A tyrosine on one helix sits amid the binding site, beside an acidic loop and a strand with exposed backbone. The target is an AsnC/Lrp ligand binding domain-containing transcription regulator, and the binder is a nanobody. All structures and binding outcomes here are computed, and none is measured.

Target sequence: MVIGVTMINVVPGQEKATYSELCDLDGVKEVYHVFGEYDFVAVIDVQGLSALNKLVDHIRENKSVTATKTVVGAEL

Starting nanobody: QVQLVESGGGLVQAGGSLRLSCAASGSFRSIHPMGWYRQAPGKQREVVATSYLSGSLYYADSVKGRFTISRDNDKNTVDLQMNNLKPEDTADYYCRATIELEEWHAEEYWGQGTQVTVSS

The predicted pose of the binder on its target:
Amino acid sequence: MVIGVTMINVVPGQEKATYSELCDLDGVKEVYHVFGEYDFVAVIDVQGLSALNKLVDHIRENKSVTATKTVVGAEL
Amino acid sequence: QVQLVESGGGLVQAGGSLRLSCAASGSFRSIHPMGWYRQAPGKQREVVATSYLSGSLYYADSVKGRFTISRDNDKNTVDLQMNNLKPEDTADYYCRATIELEEWHAEEYWGQGTQVTVSS
């Protein structure tokens, strides 16, 4: 299993709708609304880096998502 | 405290049917995806079927046409009707849901599992 932490920015006014869509995604373990540079943090738990990249790409395809940044967890 | 509780597992002959049920209890705002995973001995856990809050459904290719997932948002339950069961369907079946505990905070939950055994 691979852990990713994806920070997400959304179009102003689309926060509630995008949050609901993030919560509906497979492999998204937790979603938090945060203050600062980004709107949301999603904790992702999937099988392998390929699955992580696919999920992050899917998040970026959402028209309400303006930016993402993903950090991959060091599992040791 | 939020809990997912599965029921309906058991022993059934090949070609038979079972209906699994999972109920979410506790205090929470909403449930997003709610579905079923399974794990056979010595294998990795795999998704079987998922009912999304959006209304979309997912089925693994190995169960399409044989299994039907249904969701009752009033009872906070998800059921899996399993028809034409095969020995390959033998596994522990787990309920999984992403549950919004409070506004802007959602987490995944898993049930303890229910055993399904399909004999030839």

Numbering is sequential along each chain, rather than by an antibody scheme. Initially, the nanobody's CDR3 pairs with the backbone of target Lys29, Val31 and His33, while CDR1 and CDR2 meet the helix end around target Asp24. Each step mutates the reference, the best design so far, and is judged against it.

What happens when nanobody Leu53 changes to Thr in CDR2 and Glu100 to Tyr in CDR3?

Prediction: The pair is expected to reduce affinity. Leu53 makes a backbone hydrogen bond to target Asp24, and Glu100 rests against target Tyr19. The variant cannot be placed reliably, and neither mutation can be singled out.

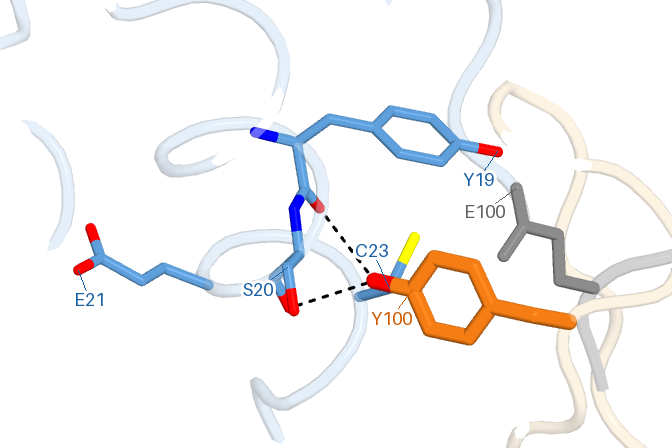
Glu100 to Tyr near target Tyr19 and Ser20, with the old side chain gray, the new one orange and target residues blue. Here and below, any dashes link polar atoms that lie close in one sampled model; the description keeps to bonds found in a majority of the models.

How does Tyr52 to Met in CDR2 fare?

Prediction: The modelled effect is negative. Tyr52 lies against target Asp24 and Asp26 and hydrogen bonds to the latter. Methionine's placement is uncertain, but losing the hydroxyl-bearing ring may matter beside these acids.

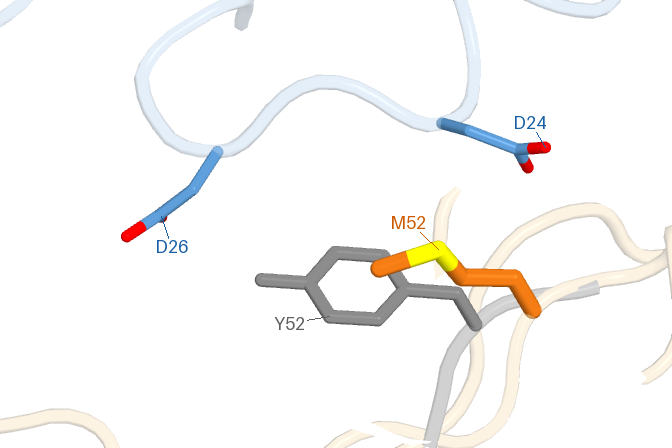
Tyr52 to Met beside target Asp24 and Asp26.

What about His105 to Ile with Ala106 to Arg, both in CDR3?

Prediction: This step is predicted to be damaging. His105 touches target Tyr32 and bonds through its backbone to target Tyr19, while Ala106 pairs with target Val31. No dependable binding geometry emerges, perhaps because the new side chains disturb the strand pairing.

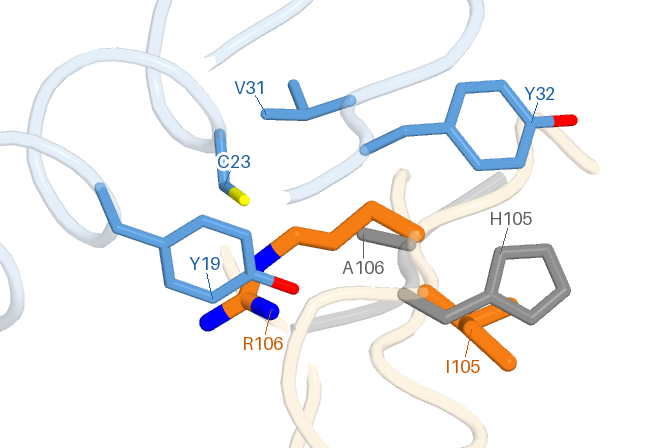
His105 to Ile and Ala106 to Arg, overlaid on the earlier pose, with target Tyr19, Cys23, Val31 and Tyr32.

What does Glu100 to Met do alone?

Prediction: Affinity is expected to fall. Glu100 lies against target Tyr19, whereas the variant has no settled position. Methionine, like the earlier tyrosine, lacks a carboxylate that could accept a hydrogen bond there.

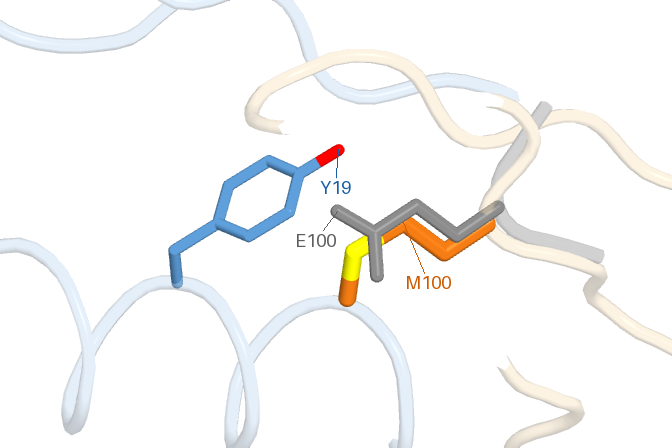
Glu100 to Met next to target Tyr19.

What follows from reversing a CDR3 charge, Glu107 to Arg?

Prediction: The mutation is predicted to be advantageous and enters the reference. Glu107 holds a negative charge close to target Glu30. Arginine keeps the contact, probably relieving repulsion, and nanobody His105 gains a hydrogen bond to the same glutamate.

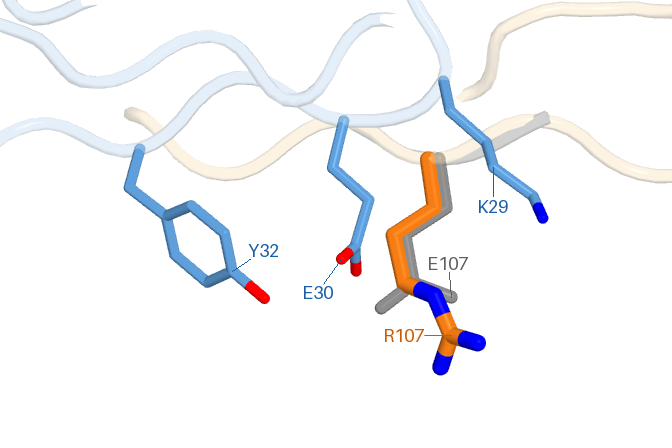
Glu107 to Arg with target Lys29, Glu30 and Tyr32.

How does CDR3 respond to Trp104 to Pro?

Prediction: The computed effect is negative. Tryptophan nestles among target Glu15, Lys16, Tyr19, His33 and Phe40. Proline keeps only the backbone bond to His33, so lost packing is a likely cause. Hydrogen bonds from nanobody Arg96 to target Val28 and nanobody Glu100 to target Tyr19 also disappear.

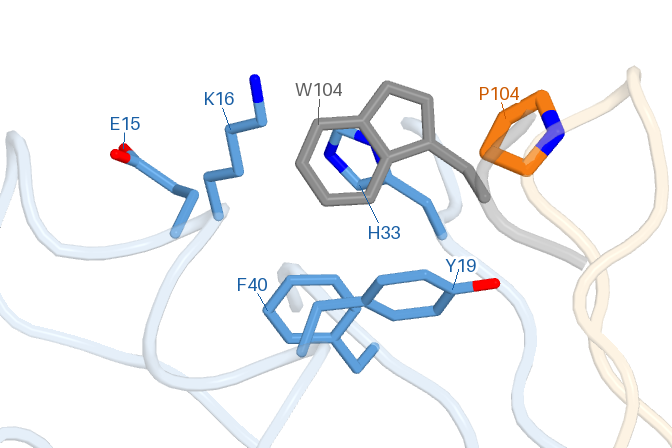
Trp104 to Pro among target Glu15, Lys16, Tyr19, His33 and Phe40.

What comes of Glu108 to Gln, further along CDR3?

Prediction: It is expected to enhance affinity, and is carried forward with Arg107. Both residues touch target Lys29 and pair with its backbone, so local contacts do not explain the gain, though less negative charge may suit this acidic site.

Elsewhere, nanobody Pro33 and Thr98 now reach target Cys23, and framework Tyr37 hydrogen bonds to target Asp26. Nanobody Tyr52 lets go of Asp26, and Leu53 loses its bond to target Asp24.

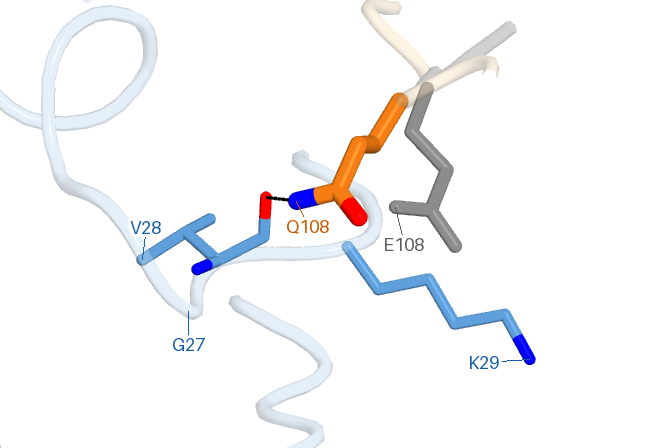
Glu108 to Gln beside target Gly27, Val28 and Lys29.

What if CDR3 takes both Arg96 to His and Ala106 to Ser?

Prediction: The combination is predicted to be severely damaging. In the reference, Arg96 forms a salt bridge with target Asp26, and Ala106 pairs with target Val31. The variant's placement is unreliable. A shorter, mostly neutral histidine probably forfeits the bridge, but serine may also contribute.

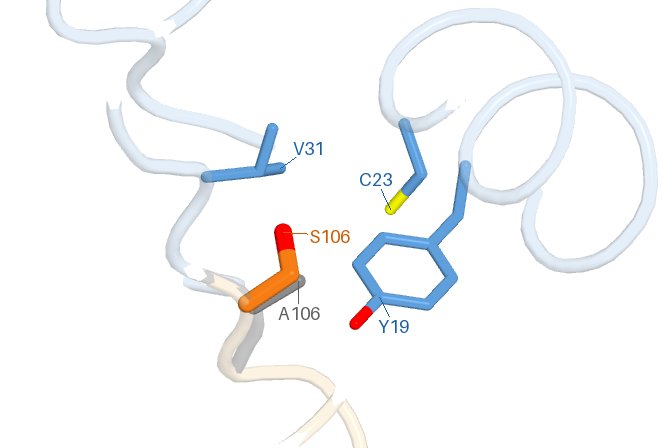
Ala106 to Ser with target Tyr19, Cys23 and Val31.

How do Pro33 to Leu in CDR1 and Thr98 to Gly in CDR3 act together?

Prediction: They are expected to reduce affinity sharply. Both original residues touch target Cys23, and proline also meets target Asp24. The modelled complex becomes uncertain, and either mutation could loosen its loop.

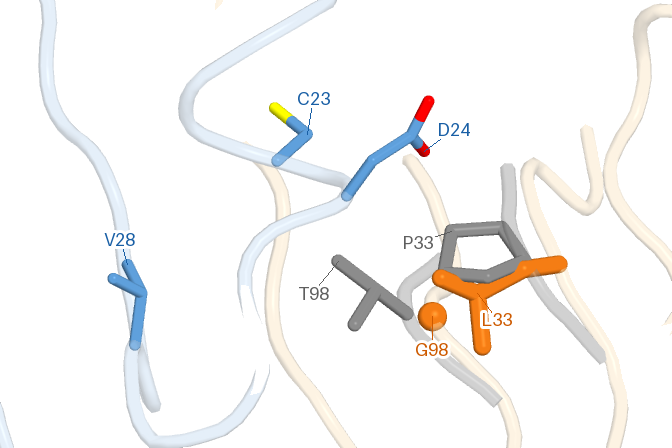
Pro33 to Leu and Thr98 to Gly near target Cys23, Asp24 and Val28.

What does a larger CDR2 ring, Tyr52 to Trp, bring?

Prediction: The modelled effect is strongly negative. Tryptophan retains tyrosine's contact with target Asp24 and adds a hydrogen bond to that residue's backbone. The contacts leave this result unexplained, a reminder that an extra bond guarantees nothing.

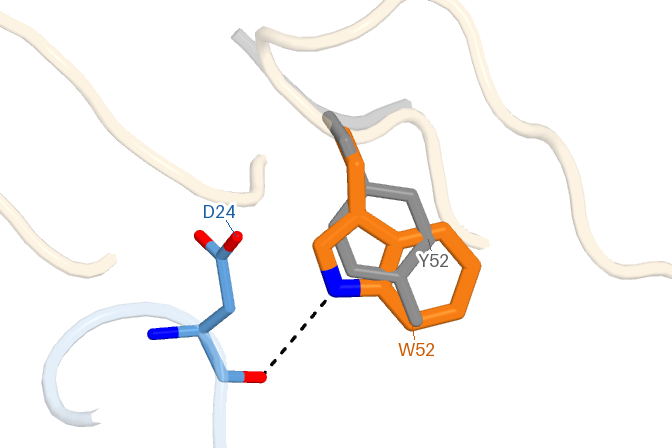
Tyr52 to Trp beside target Asp24.

And a smaller ring in CDR3, Trp104 to Phe?

Prediction: This is predicted to be highly damaging. Tryptophan spans from the target helix to His33 and Phe40, while the variant finds no convincing fit. Aromatic character alone seems insufficient to replace the broad indole.

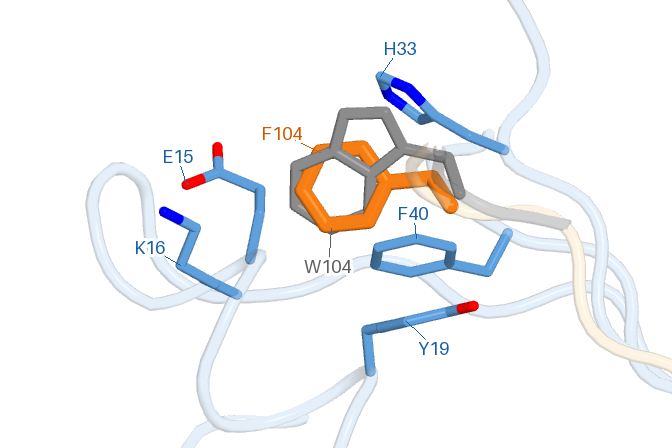
Trp104 to Phe with target Tyr19, His33 and Phe40.

What results from His32 to Arg in CDR1 plus His105 to Arg in CDR3?

Prediction: A large reduction in affinity is expected. Arg32 still touches target Cys23 and trades packing against target Ser20 for a hydrogen bond. Arg105 keeps the contacts with target Tyr19 and Tyr32 but loses histidine's bond and packing with Glu30. That loss may matter, although the two mutations cannot be separated.

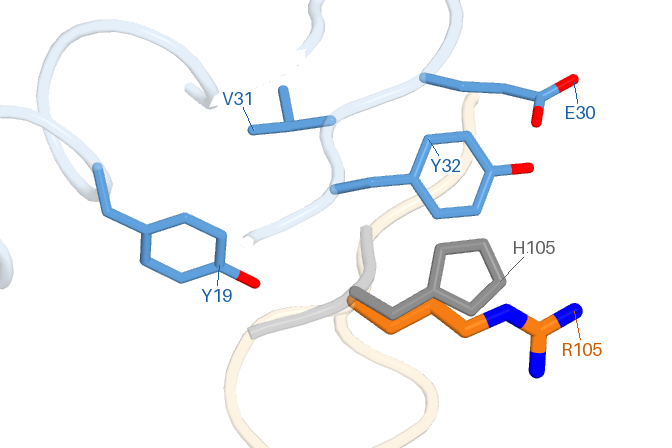
His105 to Arg with target Tyr19, Glu30, Val31 and Tyr32.

How does the aliphatic replacement Trp104 to Leu compare with the reference?

Prediction: Its computed effect is strongly negative. No trustworthy arrangement replaces tryptophan's packing around target Tyr19 and Phe40. Like proline and phenylalanine, leucine is hydrophobic but probably too small to cover this surface.

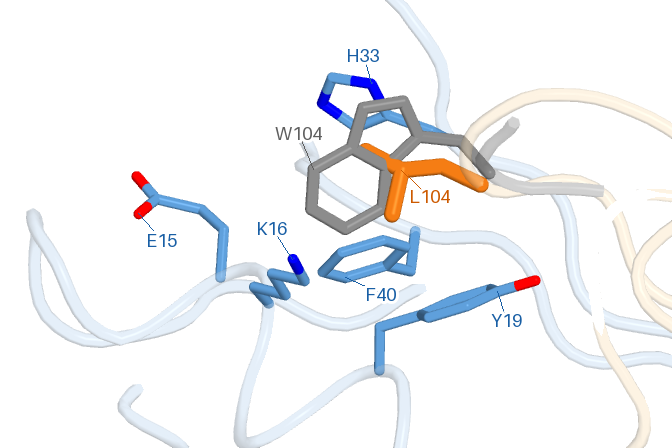
Trp104 to Leu among target Glu15, Lys16, Tyr19, His33 and Phe40.

What is the effect of Arg107 to Ala?

Prediction: It is expected to reduce affinity. Alanine still touches target Glu30 but cannot form the salt bridge that arginine makes in the current reference. Positive charge here thus appears useful beyond simply removing repulsion.

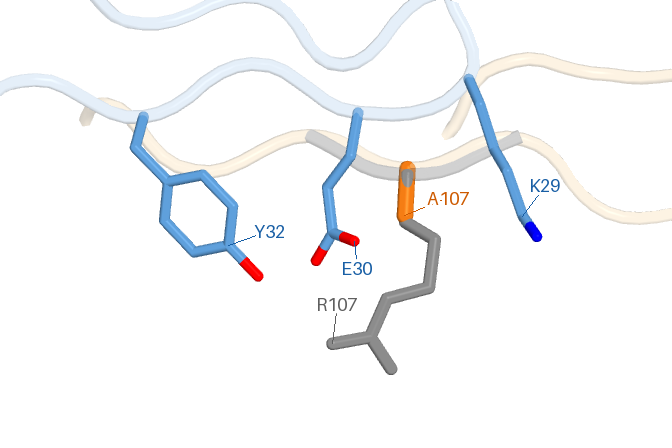
Arg107 to Ala near target Lys29, Glu30 and Tyr32.

What does Ala106 to Arg do by itself?

Prediction: The mutation is predicted to be very damaging. Alanine's backbone pairs with target Val31, and the variant cannot be positioned with confidence. Together with the earlier step involving serine, this suggests a tight spot suited to a small, nonpolar side chain.

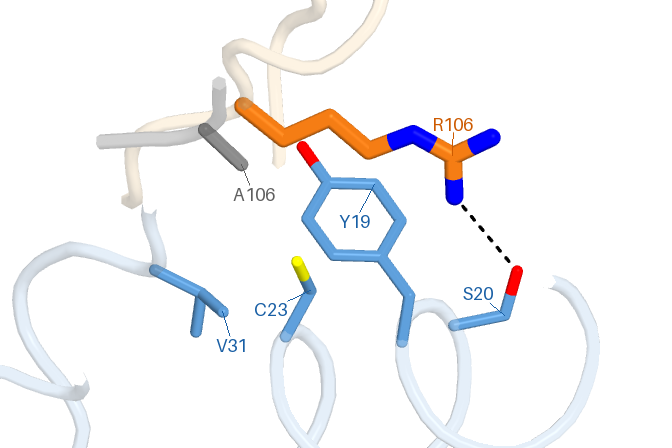
Ala106 to Arg beside target Tyr19, Ser20, Cys23 and Val31.

Where does Arg107 to Tyr lead?

Prediction: Affinity is expected to drop greatly. Tyrosine still touches target Glu30 and adds packing and a hydrogen bond with target Tyr32. However, the salt bridge goes, as do nanobody His105's contacts with Glu30, and these losses apparently outweigh the additions.

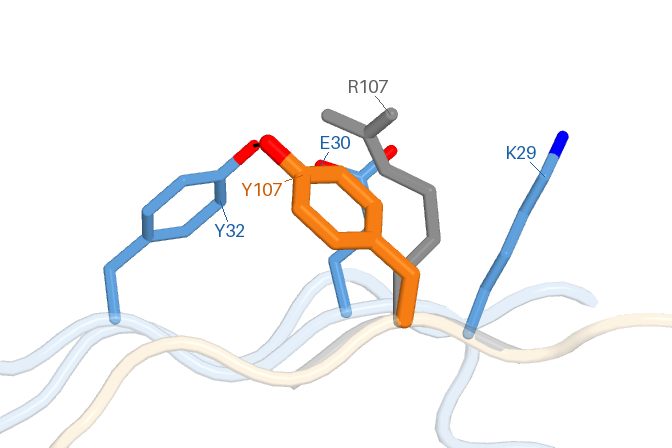
Arg107 to Tyr with target Lys29, Glu30 and Tyr32.

What happens with Leu57 to Ile in CDR2 and Thr98 to Val in CDR3?

Prediction: The modelled effect is positive, and both join the reference. Neither residue at 57 holds a lasting target contact. Valine touches target Cys23 as threonine does, with a methyl replacing the hydroxyl, which may suit that nonpolar neighbor, though neither mutation is tested alone. Framework Gln44 also gains contact with target Gln47, and nanobody Arg96 bonds to the backbone of target Val28.

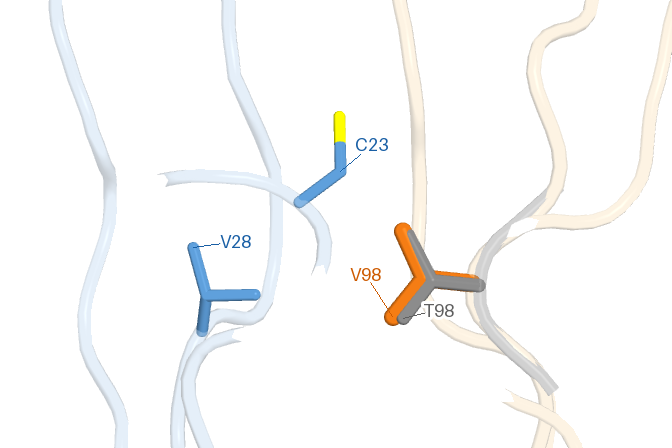
Thr98 to Val near target Cys23 and Val28.

The best design overall combines Leu57 to Ile, Thr98 to Val, Glu107 to Arg and Glu108 to Gln. It is predicted to be far better than the start, with a confidently modelled interface.

Final nanobody: QVQLVESGGGLVQAGGSLRLSCAASGSFRSIHPMGWYRQAPGKQREVVATSYLSGSIYYADSVKGRFTISRDNDKNTVDLQMNNLKPEDTADYYCRAVIELEEWHARQYWGQGTQVTVSS

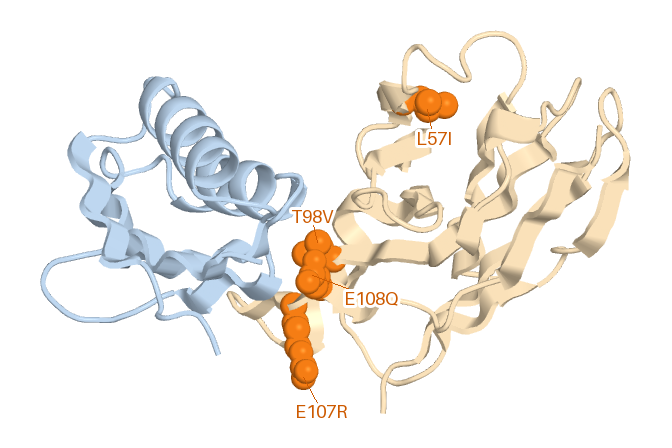
The whole final complex, with the target pale blue, the nanobody pale orange and side chains that differ from the start as orange spheres.

Against this target, the predictions favor a CDR3 that pairs with the exposed strand through nanobody positions 104, 106 and 108. They prefer a broad tryptophan at 104, a small alanine at 106 and neutral glutamine over glutamate at 108. Target Glu30 is best met by nanobody Arg107 and His105, and target Tyr19 by nanobody Glu100, while tyrosine remains the preferred residue at nanobody position 52. With less certainty, since the evidence comes from paired mutations, they favor nanobody Arg96 by the acidic loop and compact, nonpolar Pro33 and Val98 against target Cys23.

The changes they disfavor are shrinking Trp104, enlarging Ala106, placing an acid opposite target Glu30, and giving up the contacts with that glutamate for new ones nearby.